Side-chain replacements in a minibinder for a plant lipid transfer protein domain

A methionine on one of the target's helices lay where the binder's N-terminus and third helix came together. The target was a bifunctional inhibitor/plant lipid transfer protein/seed storage helical domain-containing protein from Zingiberales, and the binder was an 85-residue helical miniprotein. All structures were computer models, and their effects on binding were predicted rather than measured.

Target sequence: MEFLRTAAMAILLLSMTFESGEAVCNMTQEGFDACKPSVTPPNPPPPSAACCKALANADLPCLCSYKNSPLLPALGIDPGLAMTLPPKCNLKLPANC

Starting binder: NILWAGIARILRLGPSGDSDEFRKAIKAFFDLLDRLDRQLDAFEKTEEAKSEEMRYAVREARKILRENRELAKRIEAAFEKARNN

A model of the two together, with the target as the first chain:
């Protein structure tokens, strides 16, 4: 019985840490986490290679739909920095963004 | 990552404007966090939880749950503030 409880705890921990592949605007948690420092004041570093790769695969028009959303500050994202990020990765922002 | 799946669902509902589905998603996420906390509570009472390895694992799991709870609270507050405007 006790070894079954240990296995159940291991399964629980894996479910909390294992990358699931879920995405928002085609951006997974890994991509979001990679870009987060570059959109958080003060003194954001330049975007990492991982961040730029994630943005290159992202649905930028979909991300743009959030630009005025109060969800950005709730996530710790500065909207102004976020708008500057795709150009820093040599990516073009969609029209009306 | 079951926690990220819950956050992603909440975020995808934000632009839709469907406030009932948004609230249901947030409530379900808090319920998930509560269930995970209760499972950790039960585990901490077992002999298996006494090892340094397991005590460290539980502390890390609690930290993850706390961070996600704080995030969900900020999302909920931002949603309610926007609705009252």
């Amino acid at each position: 019985m006790e070894f079954l409880r240990t296995a159940a705890m291991a399964i629980l921990l894996l479910s909390m840490t294992f990358e699931s592949g879920e995405a928002v605007c085609n951006m997974t948690q890994e991509g979001f986490d990679a870009c987060k420092p570059s959109v958080t004041p003060p003194n954001p570093p330049p975007p990492s290679a991982a961040c730029c790769k994630a943005l290159a695969n992202a649905d930028l028009p979909c991300l743009c739909s959030y630009k005025n959303s109060p969800l950005l500050p709730a996530l710790g994202i500065d909207p102004g920095l976020a708008m500057t990020l795709p150009p820093k990765c040599n990516l073009k922002l969609p029209a009306n963004c | 990552n079951i926690l990220w799946a819950g956050i992603a669902r909440i975020l995808r509902l934000g632009p839709s404007g469907d406030s009932d589905e948004f609230r249901k998603a947030i409530k379900a996420f808090f319920d998930l966090l509560d269930r995970l906390d209760r499972q950790l509570d039960a585990f901490e009472k077992t002999e298996e939880a006494k090892s340094e390895e397991m005590r460290y694992a539980v502390r890390e799991a609690r930290k993850i749950l706390r961070e996600n709870r704080e995030l969900a609270k900020r999302i909920e507050a931002a949603f309610e503030k926007a609705r009252n405007n």

That methionine was target Met16. Each candidate was built on the parent sequence, meaning the best design up to that point, and compared with it. Both chains had a Leu71, so watch which one is meant.

The first candidate changed binder Pro15 to Phe. The proline, in helix 1, had rested against target Tyr66. The modelled interface deteriorated sharply. No reliable binding arrangement emerged, so there were no new contacts to explain why.

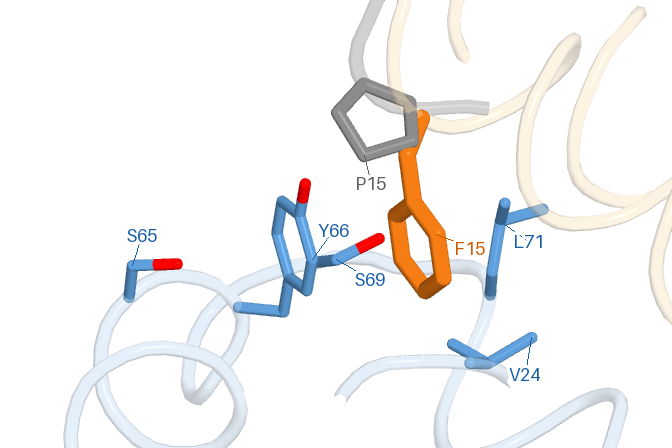
Pro15 to Phe near target Ser65 and Tyr66, with the old side chain in gray, the new one in orange and target residues in blue. Dashes in these pictures mark polar contacts in a single prediction; the discussion ignores those that don't recur across predictions.

In helix 3, binder Arg74 lay against target Ala74 and hydrogen-bonded to its backbone. Arg74 to Trp was strongly disfavored by the calculation, and the model could not place the binder with confidence. A rigid indole probably could not reach that backbone as a long, flexible arginine did.

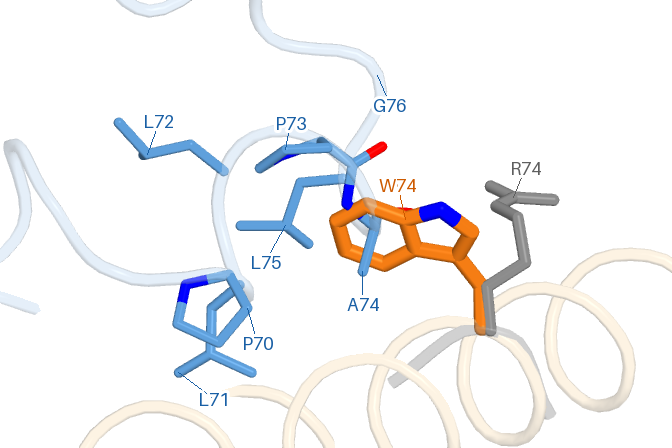
Arg74 to Trp, overlaid on the parent's pose, near target Pro73, Ala74 and Leu75.

Next came binder Trp4 to Phe, Glu48 to Val and Ala61 to Val together. Trp4 had hydrogen-bonded to the backbone of target Glu22 and packed against Glu22, Thr28, Gln29 and Phe32. Glu48 sat by the like-charged target Glu2, and Ala61 grazed target Leu13 and Met16. This candidate ranked far worse, with no dependable pose. Phenylalanine lacks the indole NH, which made position 4 a suspect, but no replacement was isolated.

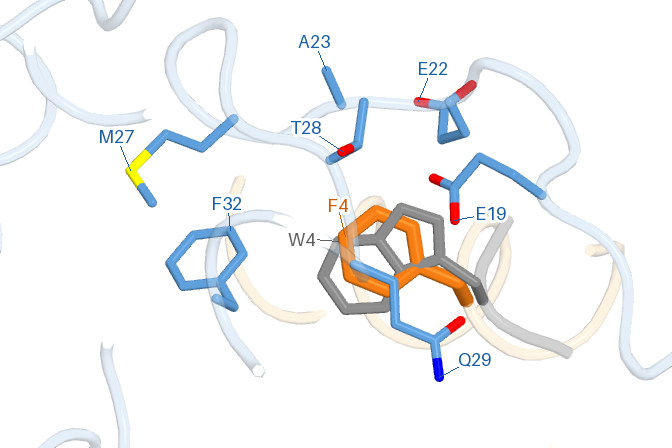
Trp4 to Phe among target Glu22, Thr28, Gln29 and Phe32.

Binder Ala78 to Phe altered a helix 3 residue that touched target Pro70. It was predicted to destabilize the complex severely. The binding mode became uncertain, perhaps because the chains approached too closely there for a ring.

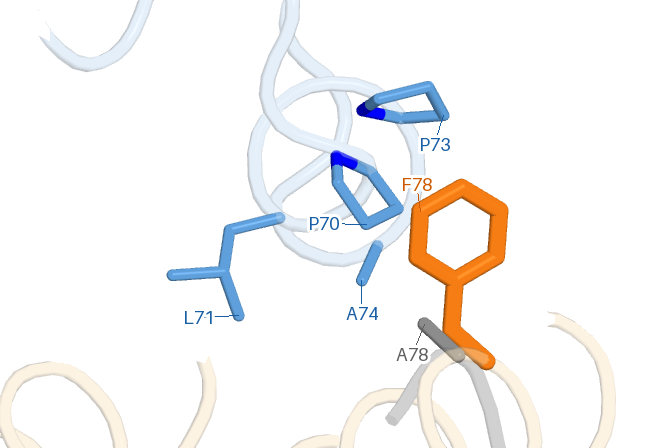
Ala78 to Phe beside target Pro70, Leu71 and Ala74.

At the N-terminus, binder Asn1 hydrogen-bonded to target Gln29 and the Met16 backbone, and paired backbone to backbone with target Phe18. With Asn1 to Ser, the modelled interface improved. Serine kept the Phe18 pairing and settled against target Met16 and Thr17, although the other hydrogen bonds were absent in this model. A shorter side chain may have let the terminus fit more closely. This became the parent sequence.

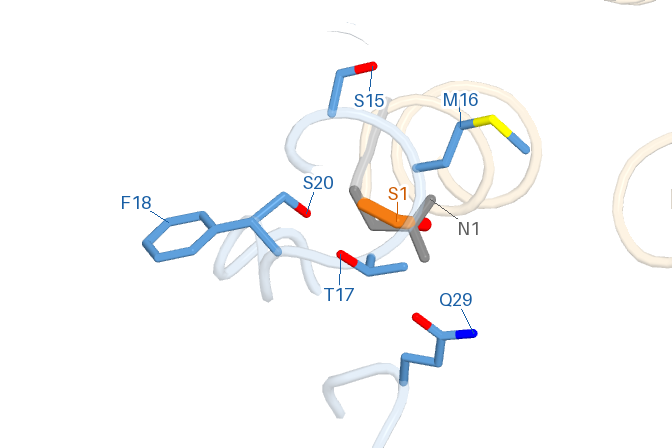
Asn1 to Ser with target Met16, Thr17, Phe18 and Gln29.

Binder Ala8, in helix 1, only brushed target Glu22 and Val24. Ala8 to Phe ranked far worse and gave no trustworthy pose. Sparse contact need not mean spare room, and a larger side chain may have pushed against that target loop.

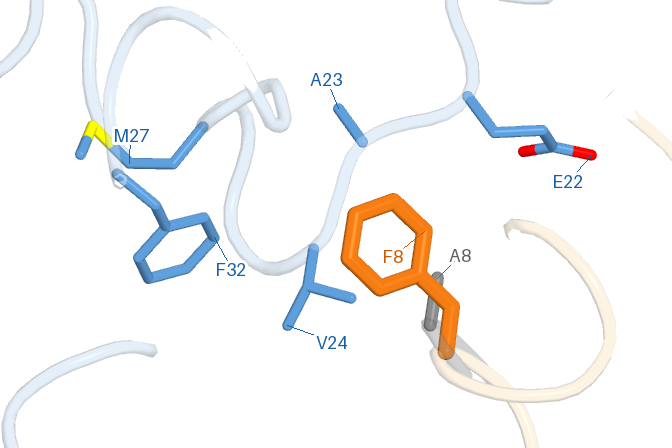
Ala8 to Phe near target Glu22, Ala23 and Val24.

Another candidate combined binder Ala8 to Val, Leu11 to Ile and Arg12 to Lys. Besides the light contacts of Ala8, Leu11 had touched target Val24 and Leu75, with a backbone hydrogen bond to Tyr66. Arg12 had formed a salt bridge with target Glu22, bonded to the Ala23 backbone and touched Val24. The calculation strongly disfavored the combination. Val8 now pressed on target Glu22 and Val24, while Ile11 met Val24, Tyr66 and Leu71 without the hydrogen bond. Lys12 kept only the Ala23 bond, and binder Gln39 lost target Leu12. Helix 1 may have shifted, though this candidate alone could not show which replacement was responsible.

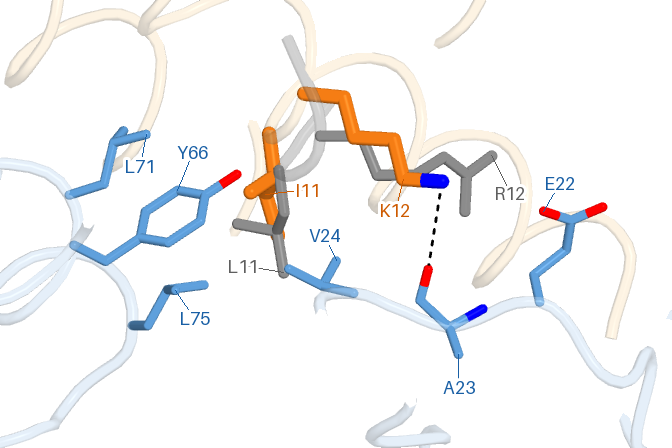
Leu11 to Ile and Arg12 to Lys with target Glu22, Val24, Tyr66 and Leu75.

Binder Ile75 to Leu changed a helix 3 residue that lay against target Leu71. The replacement was predicted to stabilize the complex. Leucine held that contact and also reached target Leu75, so branching farther from the backbone apparently suited this hydrophobic patch. It joined Ser1 in the parent sequence.

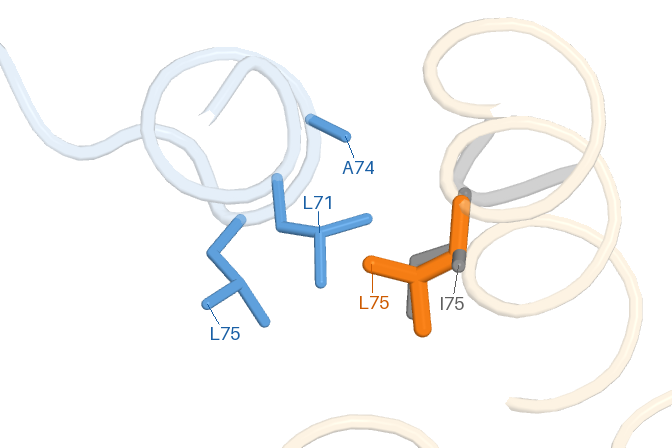
Ile75 to Leu against target Leu71, Ala74 and Leu75.

In the current parent, the binder's loop residue Glu48 sat close to target Glu2 and made a salt bridge with target Arg5. Glu48 to Ile ranked about the same. Isoleucine touched only Glu2, and relief from repulsion may have been offset by the lost salt bridge. The parent was kept.

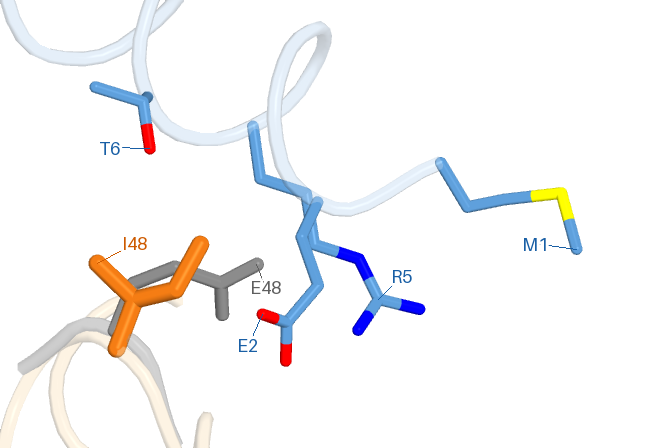
Glu48 to Ile near target Glu2 and Arg5.

Binder Arg74 to His returned to the residue that bonded to the backbone of target Ala74. The modelled interface deteriorated. Histidine still touched Ala74 but made no hydrogen bond. Together with the tryptophan result, this suggested that arginine's reach and polar tip both mattered.

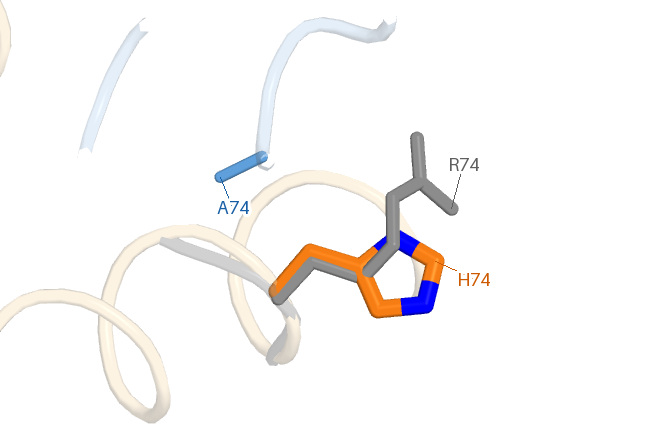
Arg74 to His beside target Ala74.

Binder Leu71, also in helix 3, packed against target Leu75. Leu71 to Lys was predicted to be highly destabilizing, and no convincing complex formed in the model. Putting a charge against a hydrophobic surface was the likely cost.

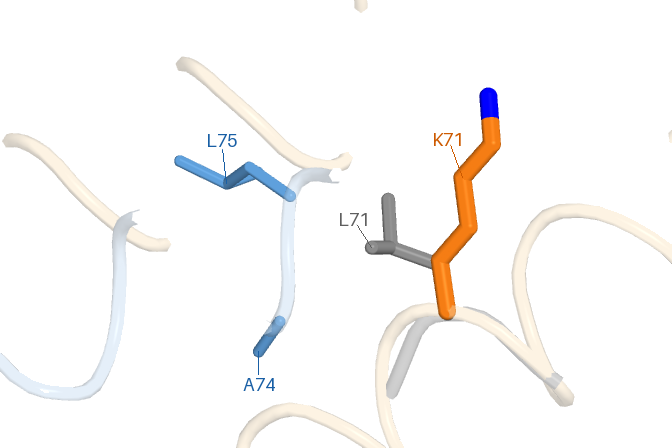
Binder Leu71 to Lys, overlaid on the parent's pose, near target Ala74 and Leu75.

Binder Leu11 to Ile was then tried alone, where leucine touched target Val24 and Leu75 and its backbone bonded to Tyr66. The ranking was essentially unchanged. Isoleucine preserved all of this and added packing against Tyr66, so either hydrophobic isomer seemed acceptable. Leucine stayed.

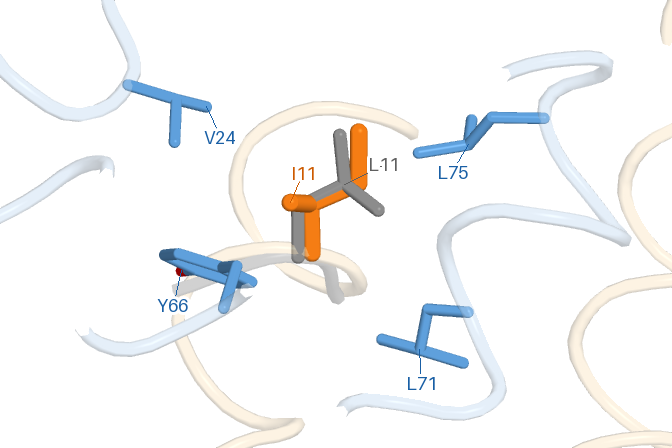
Leu11 to Ile among target Val24, Tyr66, Leu71 and Leu75.

Binder Leu11 to Asn put an amide in the same spot between target Val24 and Leu75. This candidate ranked far worse, and its placement on the target was unreliable. Asparagine resembles leucine in shape, so the trouble was probably polarity in greasy surroundings.

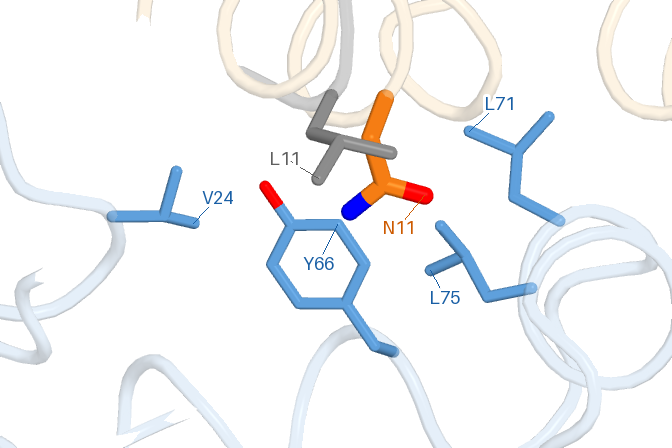
Leu11 to Asn, overlaid on the parent's pose, near target Val24, Tyr66 and Leu75.

Binder Pro15 to His, Glu21 to Gly and Leu40 to Phe arrived together. Pro15 had touched target Tyr66, Glu21 had no lasting target contact, and Leu40, in helix 2, had rested on target Met9 and Leu12. The calculation favored this candidate. His15 hydrogen-bonded to target Ser65 and lay against Ser65 and Tyr66. Phe40 covered target Met9, Leu12, Leu13 and Met16, while Gly21 stayed off the interface. Elsewhere, binder Leu11 gained target Leu71 but lost its bond to Tyr66, binder Leu75 gained target Ala74, and binder Phe22 lost target Leu71. The new hydrogen bond and wider hydrophobic coverage were both plausible causes, but neither was tested alone. All three replacements entered the parent sequence.

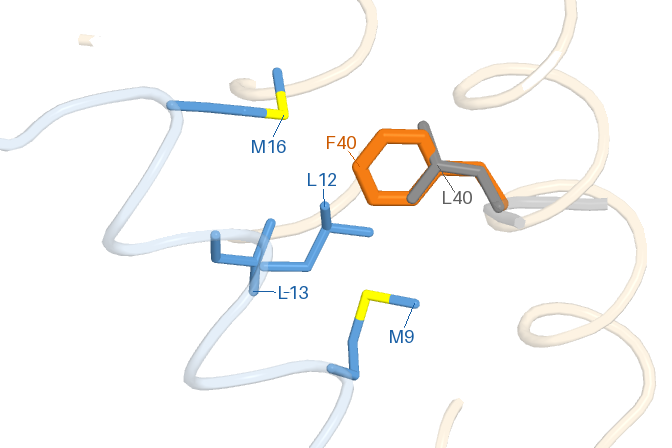
Leu40 to Phe against target Met9, Leu12, Leu13 and Met16.

Binder Arg12 to Lys, on its own, replaced the residue that paired with target Glu22 and bonded to the Ala23 backbone. The modelled interface held steady. Lysine kept both interactions and touched target Val24, so either positive side chain appeared to serve, and arginine remained. With Ile11 and Lys12 each neutral on later parents, the earlier setback with them probably came from Val8 or from the combination.

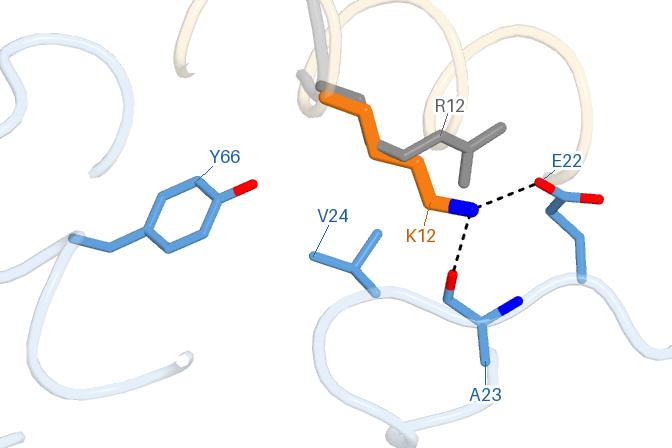
Arg12 to Lys with target Glu22, Ala23 and Val24.

Binder Phe79 to Tyr added a hydroxyl to a helix 3 ring that just skimmed target Leu71. The calculation showed no real preference. Tyrosine made equally faint contact, presumably too peripheral to matter, and the parent was retained.

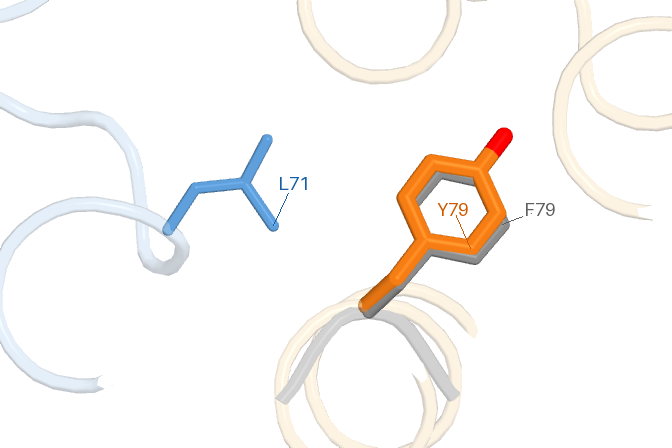
Phe79 to Tyr near target Leu71.

The best design carried Asn1 to Ser, Pro15 to His, Glu21 to Gly, Leu40 to Phe and Ile75 to Leu. It ranked far better than the start and had a confidently predicted interface, in which position 1 again hydrogen-bonded to target Gln29.

Final binder: SILWAGIARILRLGHSGDSDGFRKAIKAFFDLLDRLDRQFDAFEKTEEAKSEEMRYAVREARKILRENRELAKRLEAAFEKARNN

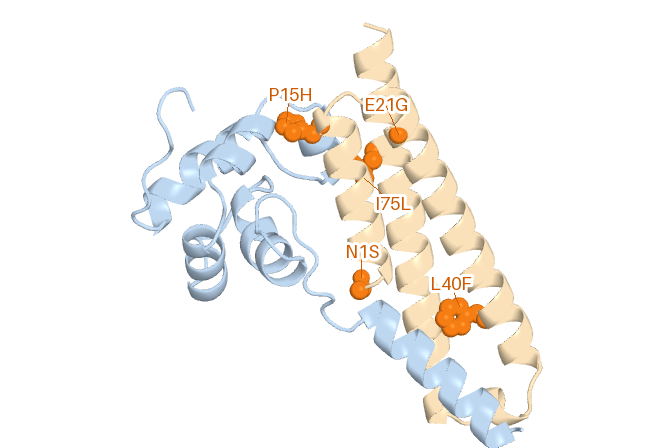
The whole final complex, with the target in pale blue, the binder in pale orange and the side chains changed from the start as orange spheres.

Overall, the predictions favored hydrophobic coverage of two target surfaces. Target Leu71 and Leu75 were best met by leucines at binder positions 71 and 75, with leucine or isoleucine at 11. Target Met9, Leu12, Leu13 and Met16 were covered by binder Phe40, with Leu36, Phe43, Ile64 and Leu65 around it. Polar anchors completed the favored interface: a small serine at 1 paired with the target Phe18 backbone, a positive charge at 12 for target Glu22, and arginine at 74 for the target Ala74 backbone. Binder Trp4 by target Glu22 and Phe32, and His15 by target Ser65, also belonged to it, although their individual contributions, like that of Phe40, were never isolated.

The calculations argued against a polar residue at binder position 11, a charge at 71, extra bulk at 8 or 78, tryptophan or histidine at 74, and phenylalanine at 15. They were indifferent to the single replacements tried at 48 and 79.